User: The target is a Clostridium nitroreductase: MELIDIMSKRYSCRSFSDKKISREDLELILKSGYLAPVGKGQYDQLLITVIENKDLLNEFDKVGSTFFGGEIKHPTYSANTILLVSAKKCENELVHYCNASCIIENMILMATNLRIQSVYLLGAIEAVKNDLEFCKKLGLEDEYFPVAAMALGYDSSGIKDIAKSNKIKTSYHL

The starting minibinder is: GLEATKEALVETMVEEGLTVTESRRLAMRVAFKMFRAANPDAAPDPDDDAFEFMGSPEFRMAQEALAIGKRLLEEREARRRQ

Computed backbone of the complex, before any changes:
């Protein structure tokens, strides 16, 4: 599949089935994340946490729900796999948000190439990063802070073919 | 409205001596409830709601209350340690 076709097929999945991704596919997705550009080549400042344990997935939803005042019960769309990108604590955290965004988009495109669905998580991650007890359960308390996350799996309705016509205003100085 | 709510949140945080986590959960619960009341037609979608809420005056009010509450609790602790 050509890269532009993969990008065209990508969509945000909002309902995941119980089907788990294979270890082989998960490892390819993770590898694509490692290949993303990272500022100053500081890959040793980053950590990807794979969350497939049912109790931790349920707690991620519960903690994530607190960003929404408890009103939204499944801010992770019931996914069976969450990939969390964390970074070593530092004075200026902005650069790690740039790093994590590149890493996650690579993983989203690799998943799409493997016919696996995904979504970038917003809101839920804001609550998780501020819940020190849950961060401790994820092994992050001492060195790392959560930066960004994605949900990963299979659309409960089967793979969708969503036509996209998005365009960004483009200015040229040729 | 939002100013009175901010003052009430700060007062609760300080008078009850809430932890950072307790304060954040309280502020987000109040702010999101006010956001939903101000936007009653919004369909529940975590990403769309997160995007809209993070840009809302209710969210800003909650963040301001958290910052003020944190400072006042730190000042109280500093005086008690003298």
């Amino acid at each position: 599949m050509e890269l532009i076709d993969i990008m065209s097929k990508r969509y945000s999945c909002r309902s995941f089935s119980d089907k788990k991704i294979s270890r082989e596919d998960l490892e390819l997705i993770l590898k694509s994340g490692y290949l993303a550009p990272v500022g100053k080549g500081q890959y040793d400042q980053l950590l990807i946490t794979v969350i497939e344990n049912k109790d931790l997935l349920n707690e991620f939803d519960k903690v994530g729900s607190t960003f929404f005042g408890g009103e939204i019960k499944h801010p992770t769309y019931s996914a069976n796999t969450i990939l969390l990108v964390s970074a070593k604590k530092c004075e200026n955290e902005l650069v790690h948000y740039c790093n994590a965004s590149c890493i996650i988009e690579n993983m989203i495109l690799m998943a799409t190439n493997l016919r696996i669905q995904s979504v970038y998580l917003l809101g839920a991650i804001e609550a998780v990063k501020n819940d020190l007890e849950f961060c401790k359960k994820l092994g992050l308390e001492d060195e790392y802070f959560p930066v960004a996350a994605m949900a990963l799996g299979y659309d409960s309705s089967g793979i969708k073919d969503i036509a996209k016509s998005n365009k960004i205003k483009t200015s040229y100085h040729l | 409205g939002l100013e009175a709510t901010k003052e009430a949140l700060v007062e609760t945080m300080v008078e009850e001596g809430l932890t950072v986590t307790e304060s954040r959960r309280l502020a987000m619960r109040v702010a999101f409830k006010m956001f939903r009341a101000a936007n009653p037609d919004a369909a529940p979608d975590p990403d769309d709601d997160a995007f809209e809420f993070m840009g809302s005056p209710e969210f800003r009010m909650a963040q301001e209350a958290l910052a003020i509450g944190k400072r006042l609790l730190e000042e109280r602790e500093a005086r008690r340690r003298q």

All structures and binding outcomes here are predictions from modeling, not measurements. What does F32L do in the binder?

Expert: Predicted binding is essentially unchanged, so the starting design remains the current lead. On helix 2, F32 lies against the target's F68 and E71. Leucine keeps only the F68 contact, suggesting that a smaller hydrophobic group is enough here.

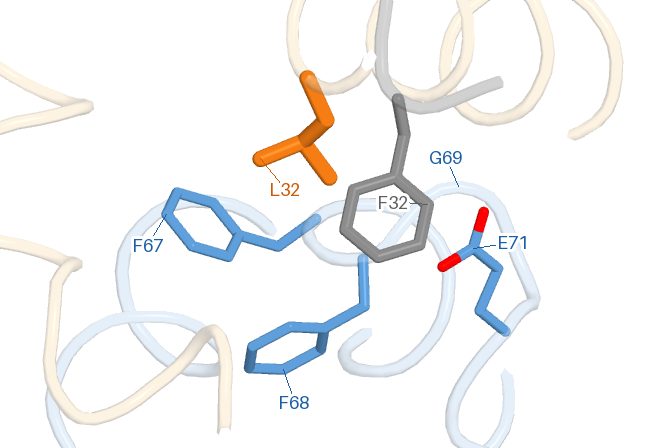
F32L near target F68 and E71, with the old side chain gray, the new one orange and target residues blue. These views use one predicted model apiece and draw its polar contacts as dashes; the description keeps to bonds found in a majority of the models.

User: What about D47Q/D49L/F59Y?

Expert: Predicted binding is greatly improved, and this variant becomes the current lead. On helix 3, Q47 gives up aspartate's salt bridge to target R14 but keeps the hydrogen bonds to Y77 and the L122 backbone. It adds one to the P75 backbone and nestles against L121 and L122.

Nearby, L49 meets target F68 and I72 as aspartate did, and probably suits these nonpolar neighbors better. Y59 on helix 4 retains contact with target F67, while binder R36 gains a salt bridge to E71. The replacements come together, so none can be credited alone.

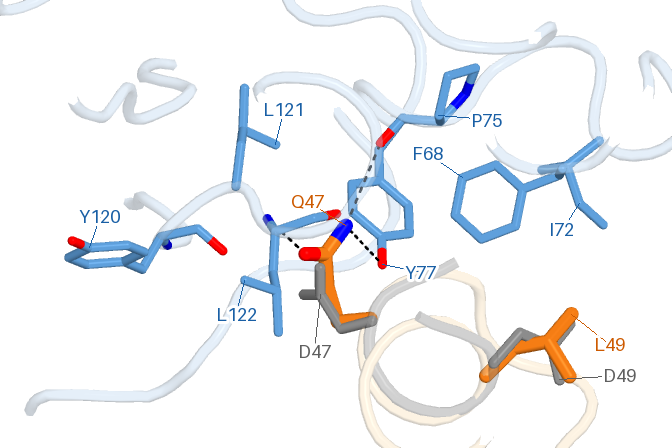
D47Q and D49L among target F68, I72, P75, Y77, L121 and L122.

User: How does M54Q fare on that background?

Expert: It is predicted to be tolerated, though it is not carried forward. M54 on helix 3 touches target F67, L122 and E126, whereas glutamine reaches only F67. The other contacts appear dispensable.

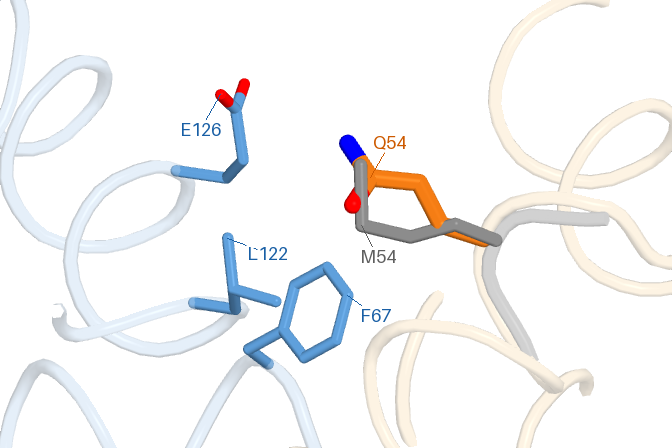
M54Q beside target F67, L122 and E126.

User: And M28W?

Expert: This replacement is predicted to be neutral, and the current lead stands. M28 on helix 2 only grazes target T66, F67 and G69. Tryptophan settles against F67 and A127, and binder R24 gains a hydrogen bond to N130, yet the added contact brings no evident advantage.

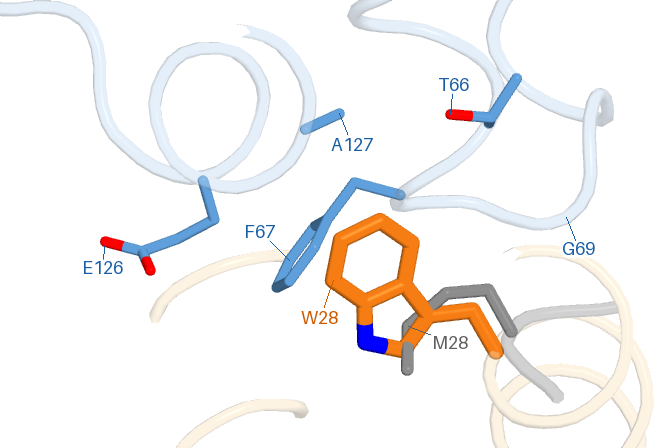
M28W with target T66, F67, G69 and A127.

User: What happens with F53N?

Expert: It is predicted to weaken binding sharply, so F53 stays. This helix 3 ring rests on target F67, which asparagine hardly reaches. Binder R25 also loses contact with T66, although Y59 gains a hydrogen bond to target E126. A short polar side chain probably covers F67 poorly.

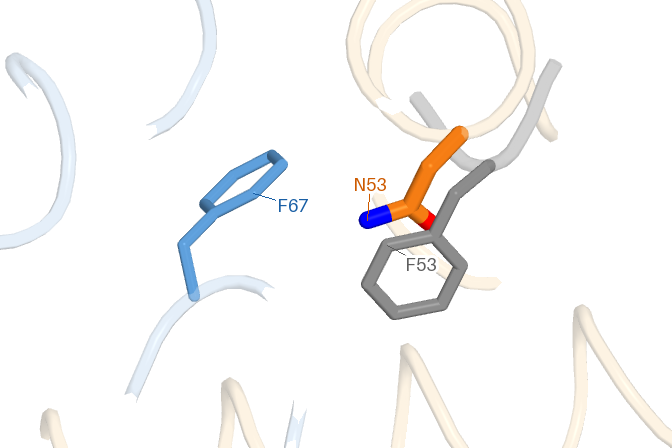
F53N next to target F67.

User: What is the effect of Q47L?

Expert: Predicted binding is reduced, and the current lead keeps Q47. Leucine preserves the main-chain hydrogen bond to target Y77 and the contact with L122, but loses the other bonds to Y77, P75 and L122, along with packing against Y77 and L121. The site seems to prefer a side chain able to hydrogen bond.

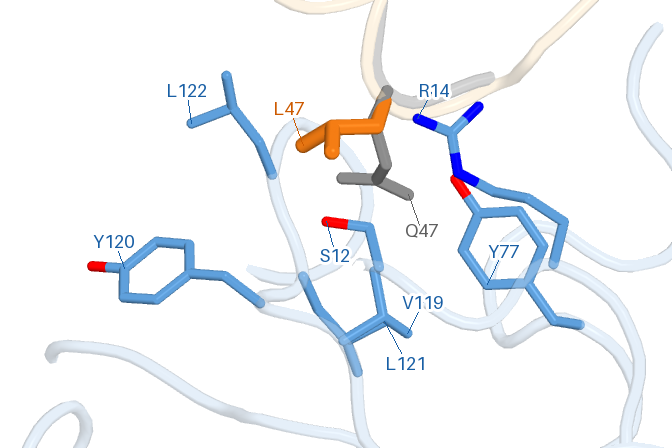
Q47L among target Y77, Y120, L121 and L122.

User: How about F51V?

Expert: F51V is predicted to be beneficial and joins the current lead. On helix 3, phenylalanine leans on target L122, while valine only brushes it, and binder M54 loses its L122 contact too. The contacts do not explain the gain, though the bulky ring may have fitted awkwardly.

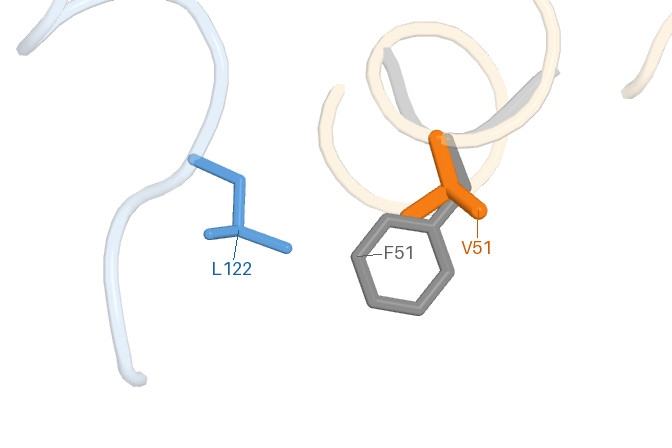
F51V beside target L122.

User: What does M28S/D45Y/P46K do?

Expert: The combination is predicted to be highly damaging and is set aside. In the binder's loop, D45 forms a salt bridge with target R14 and a hydrogen bond with Y77; tyrosine merely lies against R14. On helix 3, K46 trades proline's contact with target P75 for packing and a hydrogen bond at H74. S28, like methionine, makes only glancing contact.

The salt bridge from binder R36 and the Q47 bonds to P75 and Y77 also go, though Q47's main chain still holds Y77. Losing the charge pairs is a plausible cause, but no replacement is isolated.

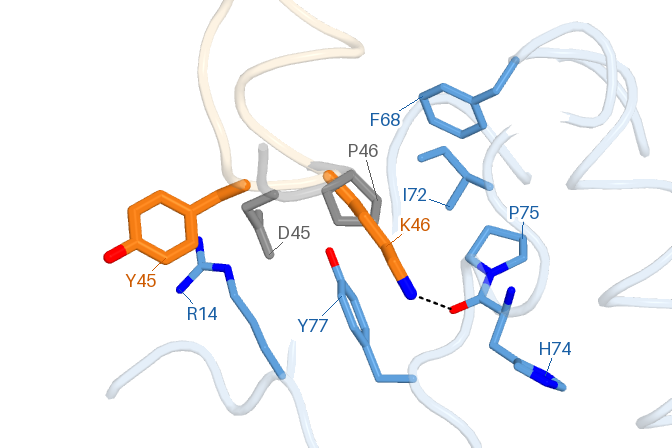
D45Y and P46K near target R14, I72, H74, P75 and Y77.

User: And Q47W?

Expert: It is predicted to weaken binding, so glutamine remains. Tryptophan touches target L121 and L122, but only the main-chain hydrogen bond to Y77 survives. As with leucine, hydrophobic bulk appears to be a poor substitute for the amide.

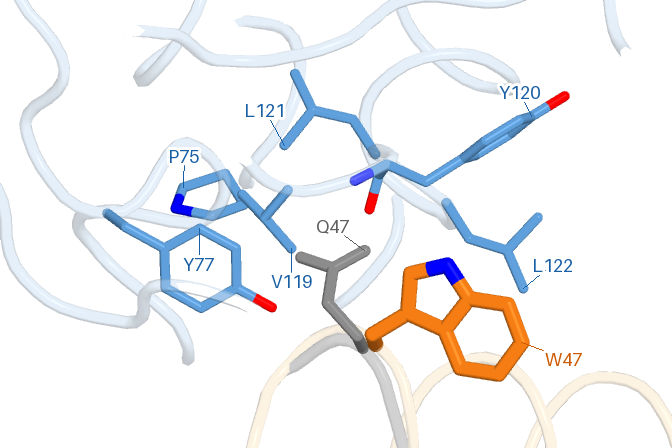
Q47W among target P75, Y77, L121 and L122.

User: How does F53L compare with the current lead?

Expert: Predicted binding is about the same, and F53 is retained. Leucine still sits against target F67, and binder M28 now does too. Set beside F53N, this suggests that the position needs hydrophobic coverage but not necessarily an aromatic ring.

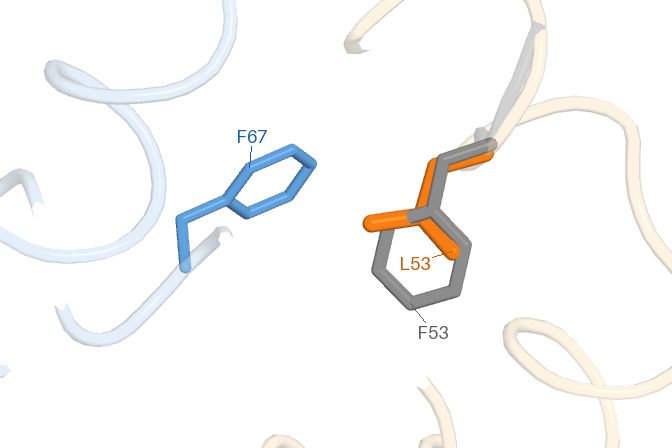
F53L next to target F67.

User: What about V51D?

Expert: This replacement is predicted to be deleterious, so valine stays. Its light touch on target L122 gives way to no stable contact. Binder Q47 also shifts, exchanging hydrogen bonds to P75 and Y77 for one to the Y120 backbone. An unpaired charge near nonpolar L122 may be the cost.

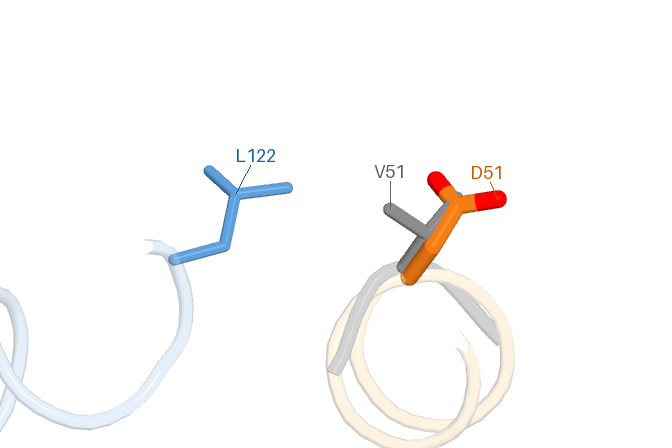
V51D beside target L122.

User: What happens with P46L?

Expert: It is predicted to be tolerated, without displacing the current lead. Leucine keeps proline's contacts with target I72 and Y77 but not P75. Binder D45 and Q47 lose some hydrogen bonding, perhaps offset by new contacts from M28 and A50 to target F67 and from F32 to G69.

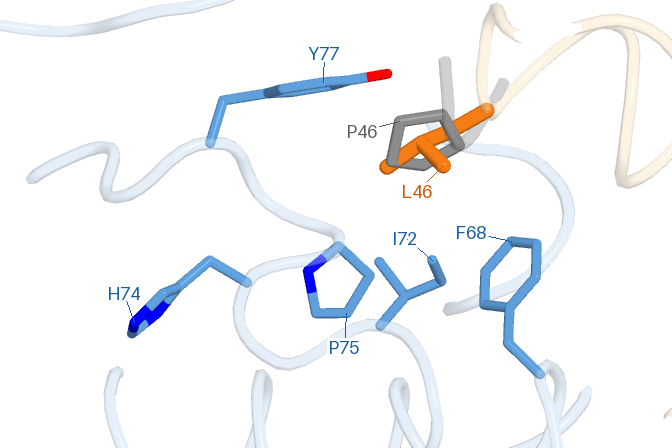
P46L near target I72, P75 and Y77.

User: How does R29W/R36Q/D45R fare?

Expert: Predicted binding is greatly reduced, and the variant is dropped. In the current lead, R29 on helix 2 skims target G69, while R36 and D45 pair with target E71 and R14. The variant cannot be placed reliably on the target, so its contacts are unknown. It removes the complementary charge from both salt bridges, and R45 could repel R14, but the individual effects cannot be separated.

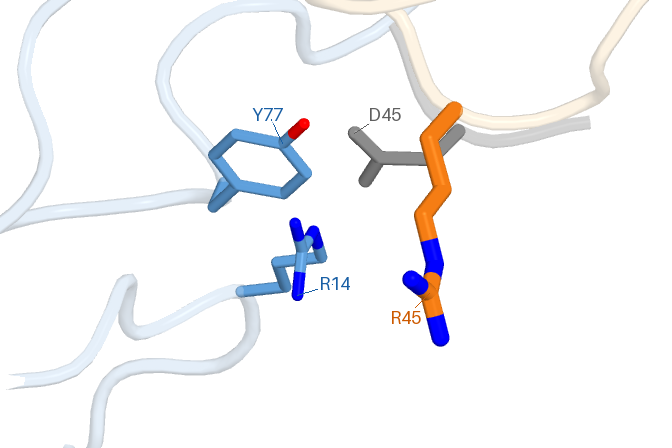
D45R with target R14 and Y77.

User: And M28F/F32H/A50E?

Expert: This variant is predicted to be strongly deleterious, leaving the current lead in place. F28 makes fuller contact with target F67 than methionine does. H32 keeps F68, loses E71 and hydrogen bonds to the F67 backbone. On helix 3, A50 fits against target F68 and L122, whereas glutamate meets F67 and F68 and bonds to the G123 backbone. Binder D45 and P46 also lose some of their hold on R14 and Y77. Forcing a charge into alanine's nonpolar niche may be responsible, though A50E is not tested alone.

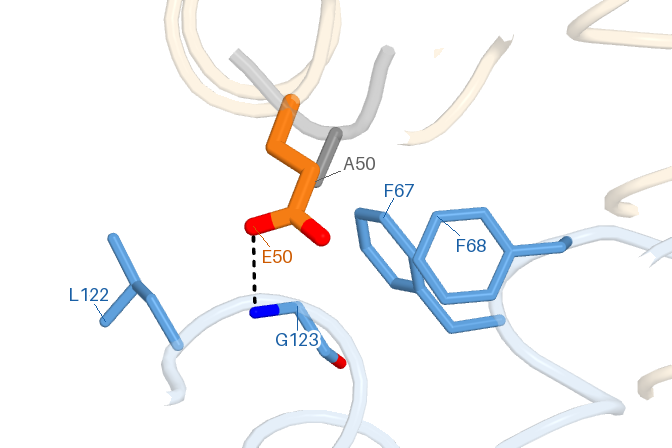
A50E among target F67, F68, L122 and G123.

User: What does R24F do?

Expert: It is predicted to strengthen binding and enters the current lead. On helix 2, arginine touches and hydrogen bonds to target N130. Phenylalanine loses that bond but spreads across F67, E126, A127 and N130. Binder T21 also gains contact with D131 and hydrogen bonds to the N130 and L132 backbones. These additions seem to outweigh the bonds Q47 loses to P75 and Y77.

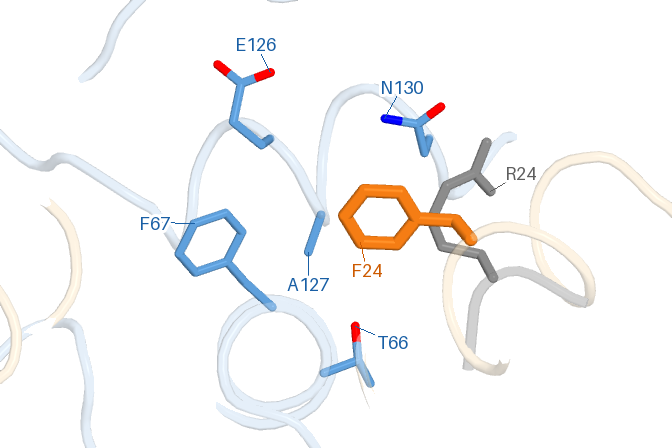
R24F against target F67, E126, A127 and N130.

User: Which design ranks highest, and what does this target want from a binder?

Expert: The best variant is R24F/D47Q/D49L/F51V/F59Y, with predicted binding greatly improved over the start: GLEATKEALVETMVEEGLTVTESFRLAMRVAFKMFRAANPDAAPDPQDLAVEFMGSPEYRMAQEALAIGKRLLEEREARRRQ

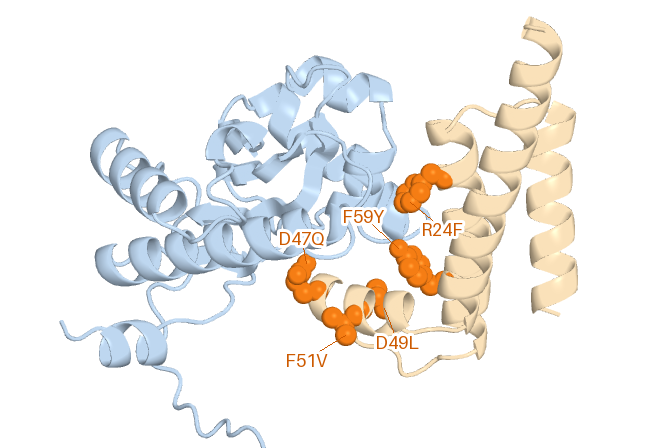
The final complex, with the target pale blue, the binder pale orange and side chains that differ from the start as orange spheres.

The predictions favor hydrophobic coverage of the target's F67, F68 and I72. Binder F24, M28, F53, M54 and Y59 gather around F67, while F32, L49 and A50 cover F68, with L49 also reaching I72. Phenylalanine is preferred to arginine at position 24, and either phenylalanine or leucine serves at 32 and 53. At 51, valine does better than a large ring or an acid.

Around this patch, the favored designs make specific polar contacts. Binder Q47 bonds to Y77 and the target backbone around L122, and T21 to the backbone around N130. Binder D45, R36 and R25 pair with target R14, E71 and D131, although no variant isolates these salt bridges.

The predictions argue against asparagine at 53, leucine or tryptophan at 47, and aspartate at 51. Less certainly, since the evidence comes from combined replacements, they also disfavor removing the acid at 45 or placing one at 50.